Nanobody recognition of the quinol monooxygenase YgiN

The target is YgiN, a bacterial quinol monooxygenase, or possibly one domain of it. Its site combines helical surface with a neighbouring strand. All structures and effects described here are predictions from a structural model and have not been verified by experiment.

Target sequence: MGRVVIACYAPRAGREEELHHLAREHVPRLRAEGLVTGREPIISVATDGTVVEVFEWVSEAAIAAAHESAAVRAMWDEFERVSTYVPIGSLTEAARLFSEFAPLPSVSATPPPGHE

Starting nanobody: QVQLVESGGGSVQAGGSLRLSCAASGNISSNFVIGWFRQAPGKEREGVAALVLNTGDTYYADSVKGRFTVSLDNAKNTVYLQMNSLKPEDTALYYCAAAHAGGGIEYLDPKYYSYWGQGTQVTVSA

Predicted starting complex, target first:
Amino acid sequence: MGRVVIACYAPRAGREEELHHLAREHVPRLRAEGLVTGREPIISVATDGTVVEVFEWVSEAAIAAAHESAAVRAMWDEFERVSTYVPIGSLTEAARLFSEFAPLPSVSATPPPGHE
Amino acid sequence: QVQLVESGGGSVQAGGSLRLSCAASGNISSNFVIGWFRQAPGKEREGVAALVLNTGDTYYADSVKGRFTVSLDNAKNTVYLQMNSLKPEDTALYYCAAAHAGGGIEYLDPKYYSYWGQGTQVTVSA
């Protein structure tokens, strides 16, 4: 049975863009380890700059396996350098009837191969 | 990359108190959870208490609530387990463990913890 998680990353001052990059890579890197389902994550930003990610682990066993993976622990060390974890309940949006967040900005699409 | 060393175990009469220490070193950060676990002979390792370093939030097994307190000394990078009103049922080998808080863990479940100390014995006589 899959496990849906809400993870909140408060950026350290000046590290917002680095955090955004890591957030976009988070599920792809977990997927490379076979730890998450095919469901795409929802990644958003709170008004205070906290990144909010909703994603799905394959199982509780996959969560446990992540803690033993050198690749996953290295990725979490990267997150540590640029952010701290905060609970969803600390966000102003979480106290409202509908919690509303901005989407994480997209990176620009790769231009078509082109006219050189 | 994280090392944990427990101390403070010993023998005590029922109703007594002990304080266990977990000295942490290496690449430990505010995004870690420190947990106390125990294992009695012939039993599974079970969660006792946990402290989320970032928030200061604490978690306790029902069997120890009101008797045990977990706390942090940032200056010494040490987590304590104060054990009061000890019972013979508290006799076990006590472990300190650390987990990165990523991944949505159950704080009293040992399977989520990556780094473990060697343990300190607590014996409570009737």
């Amino acid at each position: 049975m899959g496990r849906v998680v809400i993870a909140c990353y408060a950026p350290r001052a000046g590290r917002e863009e680095e955090l955004h990059h890591l957030a976009r890579e988070h599920v792809p890197r977990l997927r490379a380890e076979g730890l998450v389902t095919g469901r795409e994550p929802i990644i958003s930003v709170a008004t205070d700059g906290t990144v909010v990610e909703v994603f799905e682990w394959v199982s509780e066993a996959a969560i446990a396996a992540a803690h033993e993976s050198a690749a996953v622990r290295a990725m979490w060390d990267e997150f540590e350098r640029v952010s701290t974890y905060v609970p969803i309940g600390s966000l102003t949006e979480a106290a409202r009837l509908f919690s509303e967040f901005a989407p994480l900005p997209s990176v620009s699409a790769t231009p078509p191969p082109g006219h050189e | 990359q994280v090392q944990l060393v427990e101390s403070g175990g010993g023998s005590v009469q029922a109703g007594g108190s002990l304080r266990l220490s977990c000295a942490a070193s290496g690449n430990i950060s505010s995004n870690f959870v420190i947990g106390w676990f125990r294992q009695a002979p012939g039993k599974e390792r079970e969660g006792v208490a946990a402290l989320v370093l970032n928030t200061g939030d604490t978690y306790y097994a029902d069997s120890v609530k009101g008797r045990f307190t977990v706390s942090l000394d940032n200056a010494k990078n040490t987590v304590y387990l104060q054990m009061n009103s000890l019972k013979p049922e508290d006799t076990a080998l006590y472990y300190c463990a650390a987990a990165h808080a990523g991944g949505g863990i159950e704080y009293l479940d040992p399977k989520y913890y990556s780094y473990w100390g060697q343990g300190t014995q607590v014996t409570v006589s009737a």

Numbering is sequential along each chain. At the outset, the nanobody's CDR1 and CDR2 loops meet target Glu80 and Tyr85, while CDR3 extends across Ile63, Ala64, His67 and Trp76. Every change is made in the nanobody and compared with the baseline, the best design so far.

The first step combines Asn31Ser, Gly102Asp and Tyr112Phe. Asn31 hydrogen-bonds to target Glu80 and the Tyr85 backbone. Gly102 and Tyr112 bond through their backbones to target His67, and Tyr112 also rests against Ile63 and Ala64. The combination is predicted to be deleterious. The model finds no reliable binding arrangement, so the loss cannot be traced to one change.

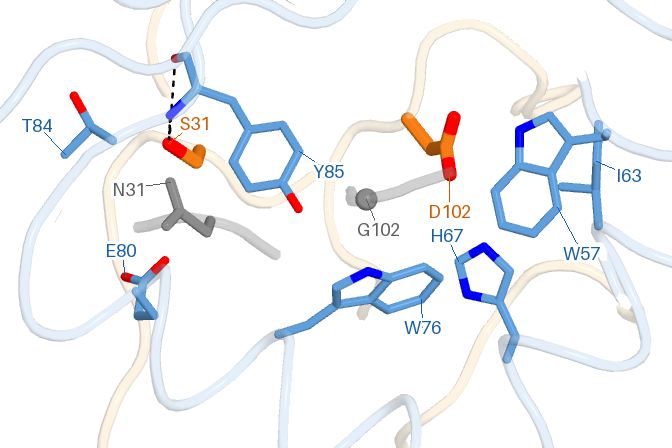
Asn31Ser and Gly102Asp near target His67, Glu80 and Tyr85, with old side chains in gray, new ones in orange and target residues in blue. Dashes in these pictures mark polar contacts in a single prediction; a bond that most other predictions lack is treated as absent in the text.

The next step makes Ser29Asn, His100Tyr and Tyr112Met. Ser29 hydrogen-bonds to target Glu80, His100 lies against Trp76, and Tyr112 covers Ile63, Ala64 and His67. This variant ranks lower, and its placement is uncertain. Three contact points change together, leaving the cause open.

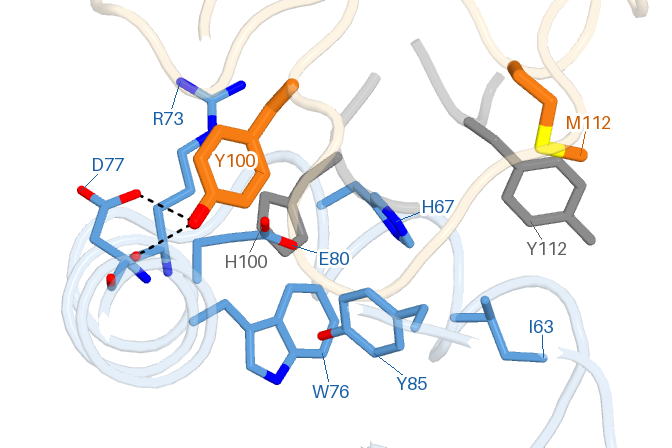
His100Tyr and Tyr112Met with target Ile63, His67 and Trp76.

Ser30Asp and Asn54Val follow. Ser30 only grazes target Arg12, Glu80 and Thr84, while Asn54, in CDR2, hydrogen-bonds to the Tyr85 backbone. The pair is predicted to be beneficial and enters the baseline. Asp30 has no lasting contact and Val54 merely brushes Tyr85, so the contacts do not explain the gain.

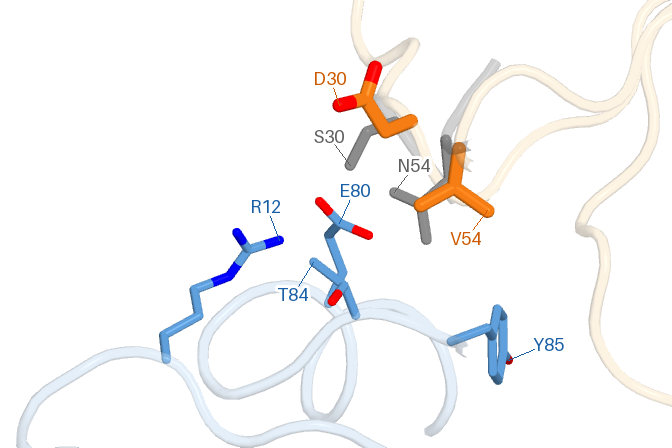
Asn54Val and Ser30Asp beside target Arg12, Thr84 and Tyr85.

His100Tyr is then made alone, replacing the CDR3 imidazole that leans on target Trp76. It is predicted to strengthen binding and is kept. Tyr100 retains Trp76, reaches Asp77 and Glu80, and hydrogen-bonds to Asp77. A longer aromatic side chain with a hydroxyl probably suits this patch, where an indole adjoins acidic groups, well enough to offset the loss of the bond from Gly102 to target His67.

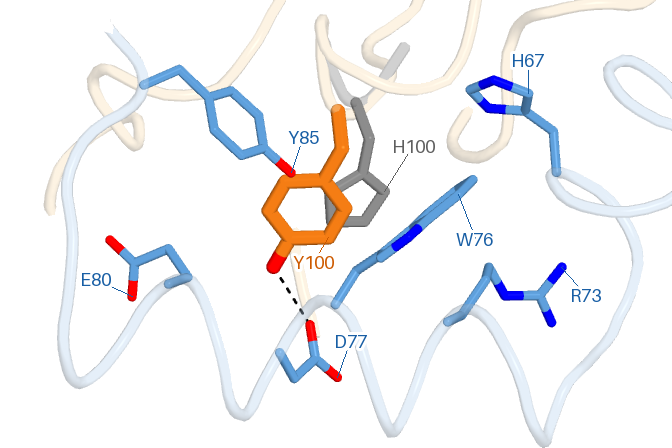
His100Tyr with target Trp76, Asp77 and Glu80.

Val54Tyr and Tyr115Asp alter two lightly engaged residues: Val54 skims target Thr84 and Tyr85, and Tyr115 skims Arg73 and Asp77. The design ranks much lower and has no dependable pose. Bulk beside the strand or a new negative charge near target Asp77 could be responsible.

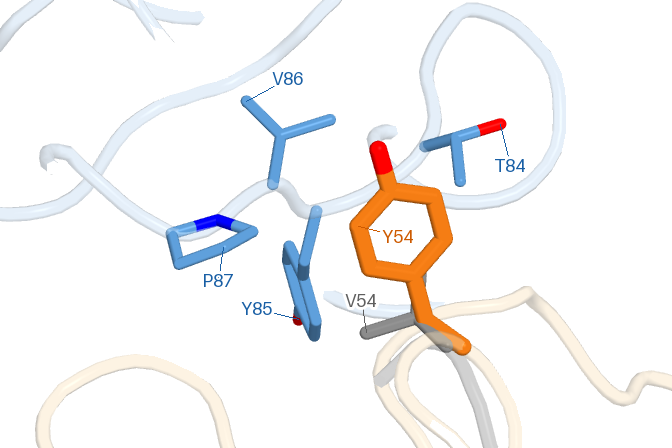
Val54Tyr overlaid on the baseline pose, beside target Thr84, Tyr85 and Pro87.

Tyr100Gly, Tyr112Asp and Ser114Lys come next. Tyr100 spans target Trp76, Asp77 and Glu80, Tyr112 sits over Ile63, Ala64 and His67, and Ser114 hydrogen-bonds to His67. The set is predicted to be strongly deleterious, and the model cannot settle on a complex. Removing both rings plausibly strips away much of the packing, although Lys114 may contribute.

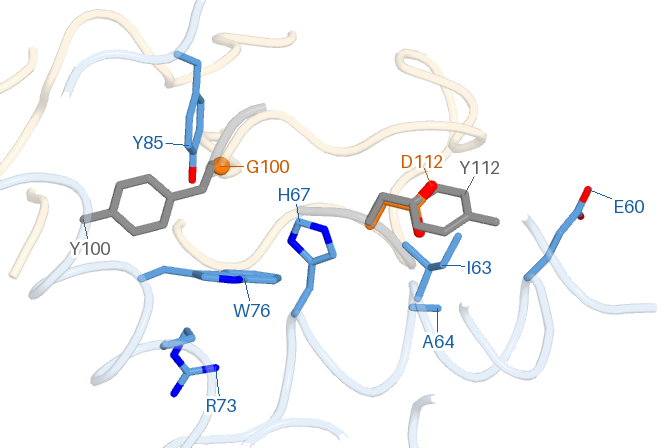
Tyr100Gly and Tyr112Asp overlaid on the baseline pose, with target Ile63, His67 and Trp76.

Ser29Tyr enlarges the CDR1 residue that touches and hydrogen-bonds to target Glu80. Binding is predicted to weaken greatly, with no clear pose remaining. Tyrosine also has a hydroxyl, but probably holds it too far from the backbone to reproduce the serine's bond.

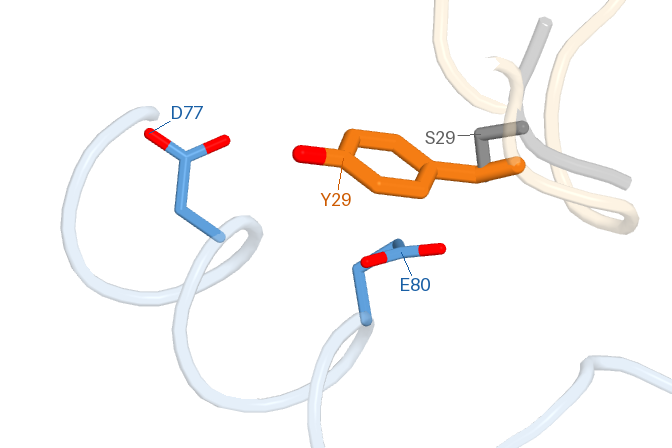
Ser29Tyr overlaid on the baseline pose, near target Asp77 and Glu80.

Ser29Gly is paired with Asn31Phe. Ser29 bonds to target Glu80, while Asn31 now lies along Thr84 and Tyr85 and bonds to the backbone of Ser83 and Tyr85. The pair ranks far lower and cannot be placed reliably. Neither new residue has a side chain that can hydrogen-bond, which may leave CDR1 without its polar anchors.

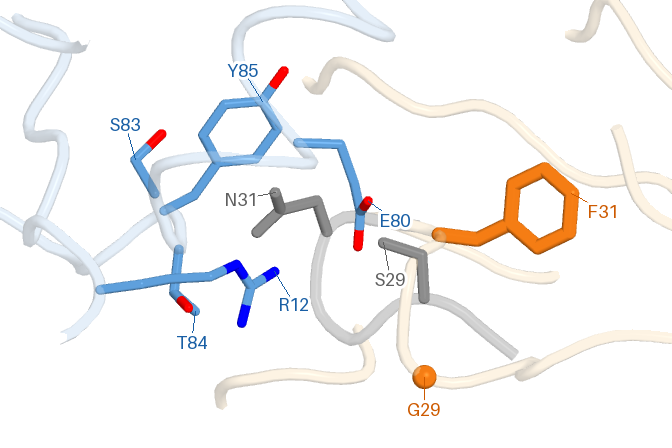
Asn31Phe and Ser29Gly overlaid on the baseline pose, with target Glu80, Ser83 and Tyr85.

Ser29Lys puts a positive charge in place of the hydroxyl bonded to target Glu80. It is predicted to be strongly deleterious, again without a defined pose. Opposite charges are evidently not enough. Taken together, the variants at this position suggest a need for serine's short reach as well as its hydrogen bond.

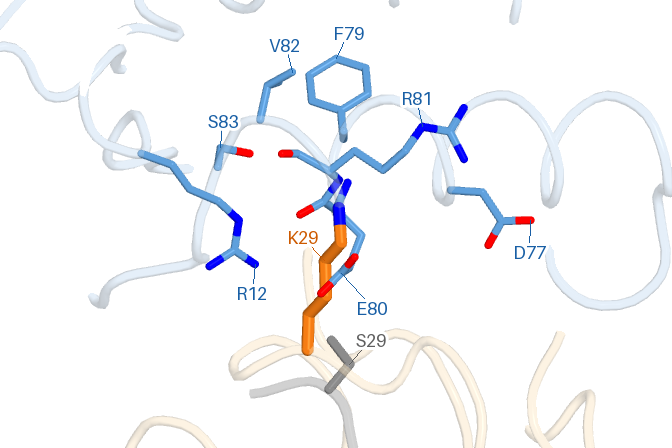
Ser29Lys overlaid on the baseline pose, near target Arg12, Asp77 and Glu80.

Ile105Leu changes a CDR3 residue that now makes only slight contact with target Ile63. The variant ranks higher and becomes the baseline. Leu105 lies against target Arg3 and Glu60. Moving the branch point one carbon outward probably lets it meet the aliphatic parts of these charged side chains.

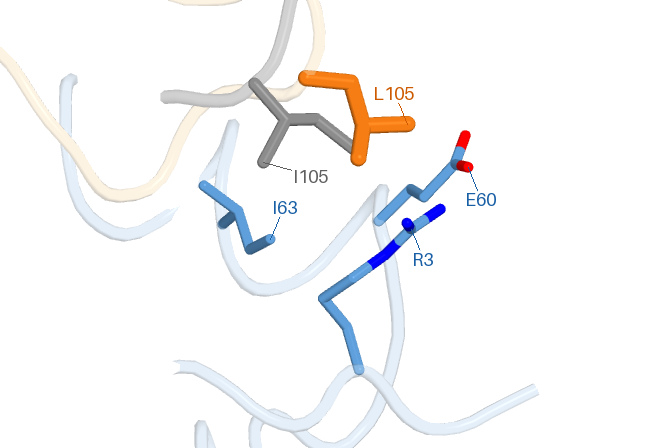
Ile105Leu with target Arg3, Glu60 and Ile63.

Lys111Arg and Ser114Asp follow in the same loop. Lys111 rests on target Ala64, and Ser114 hydrogen-bonds to the His67 backbone. Together they are predicted to weaken binding. Arg111 keeps Ala64, while Asp114 bonds to His67 and forms a salt bridge with target Arg73. However, Tyr100 loses contact with target Glu80, suggesting that the new pairing costs fit elsewhere.

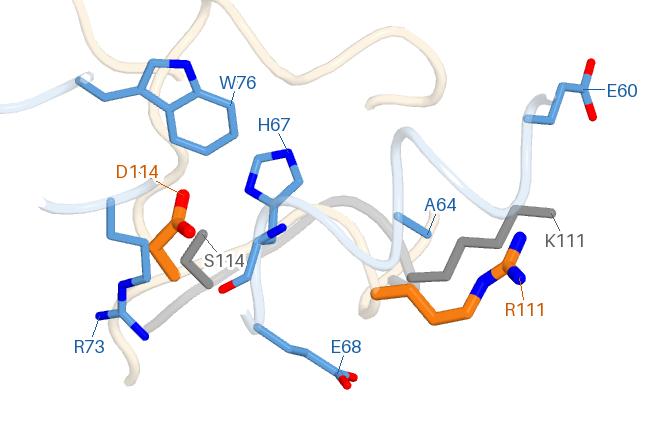
Ser114Asp and Lys111Arg with target Ala64, His67 and Arg73.

Another step joins Asp30Lys, Tyr100Ile and Lys111Tyr. Asp30 has no persistent partner, Tyr100 engages target Trp76, Asp77 and Glu80, and Lys111 touches Ala64. The result ranks much lower, with its position on the target unresolved. Losing the ring and hydroxyl of Tyr100 is a plausible cause, but is not tested separately.

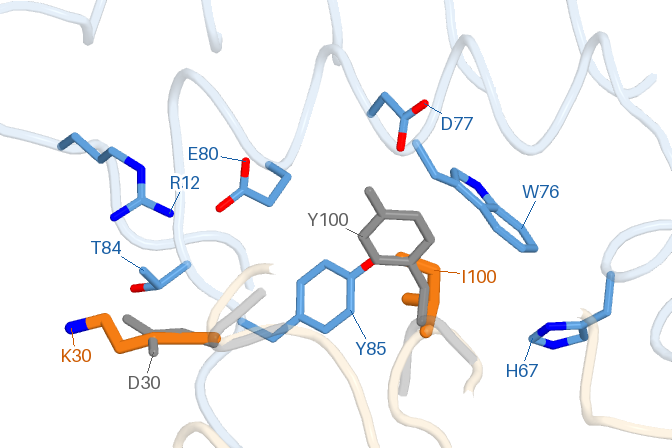
Tyr100Ile and Asp30Lys overlaid on the baseline pose, with target Arg12, Trp76 and Asp77.

Ser114Asp is next made by itself, replacing the serine bonded to the target His67 backbone. The change is predicted to be deleterious. Asp114 bonds to the His67 side chain and nanobody Asn31 gains a bond to target Glu80, but Ser29 and Tyr100 both lose their packing against Glu80. The carboxylate seems to shift the interface unfavourably, with no need for Arg111 to account for the earlier loss.

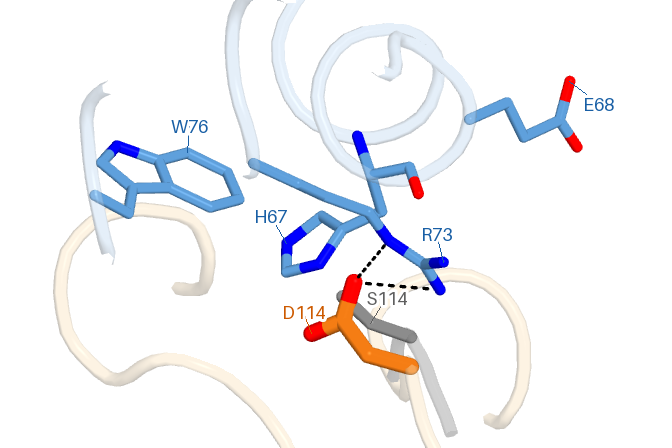
Ser114Asp among target His67, Glu68 and Arg73.

Gly103Tyr, Gly104Ser and Lys111Arg are then combined. Gly103 lightly touches target Trp57, Ile63 and His67, Gly104 grazes Ile63, and Lys111 rests on Ala64. The set is predicted to be beneficial, and all three changes are carried forward. Tyr103 nestles against target His26, Trp76 and Tyr85, hydrogen-bonds to Tyr9, and bonds through its backbone to His67. Ser104 and Arg111 make only glancing contacts. Filling an aromatic recess is the likeliest source of the gain, though the changes are not separated.

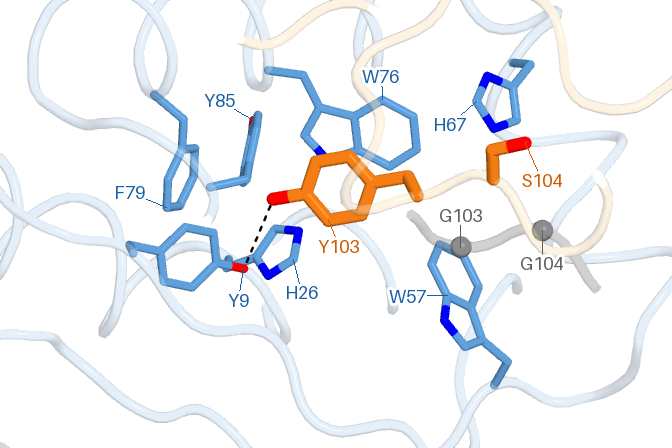
Gly103Tyr and Gly104Ser with target Tyr9, His26, Trp76 and Tyr85.

Tyr103Gly is combined with Ser114Asp. Tyr103 occupies that recess, while Ser114 now bonds to target His67 and touches Arg73. Binding is predicted to weaken sharply. Gly103 keeps only the backbone bond to His67. Asp114 forms a salt bridge with Arg73, but Tyr100 loses target Glu80 and Tyr85. The drop exceeds that seen with Ser114Asp alone on the earlier baseline, which supports an important role for the Tyr103 side chain.

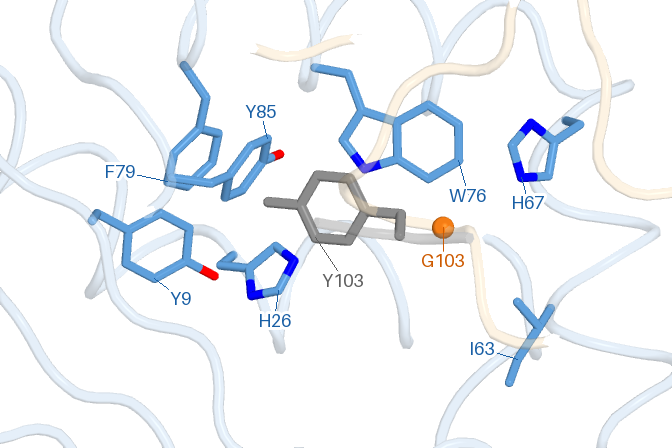
Tyr103Gly with target Tyr9, His26, Trp76 and Tyr85.

The best design carries Ser30Asp, Asn54Val, His100Tyr, Gly103Tyr, Gly104Ser, Ile105Leu and Lys111Arg. It ranks far higher than the starting nanobody, and its interface is modelled with confidence.

Final nanobody: QVQLVESGGGSVQAGGSLRLSCAASGNISDNFVIGWFRQAPGKEREGVAALVLVTGDTYYADSVKGRFTVSLDNAKNTVYLQMNSLKPEDTALYYCAAAYAGYSLEYLDPRYYSYWGQGTQVTVSA

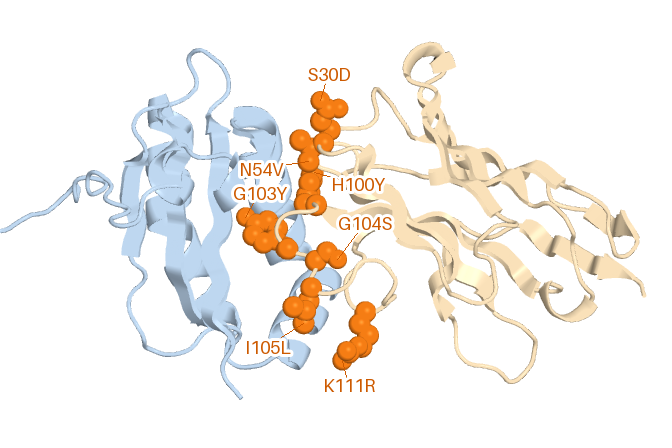
The final complex, with the target in pale blue, the nanobody in pale orange and side chains that differ from the start as orange spheres.

For this target, the predictions favour aromatic packing secured by hydrogen bonds. Tyrosine at nanobody position 100 covers target Trp76 and bonds to Asp77, while tyrosine at 103 fills the recess by Tyr9, His26, Trp76 and Tyr85. Tyr112 covers target Ile63, Ala64 and His67, and Tyr115 meets Arg73 and Asp77, although neither is tested alone. Leucine suits position 105, beside target Glu60. Small, neutral polar residues complete the interface: Ser29 at target Glu80, Asn31 along the strand backbone and Ser114 at His67. The predictions argue against removing the tyrosine rings, placing long or bulky side chains at 29, or putting aspartate at 114, even where a charge pair looks inviting.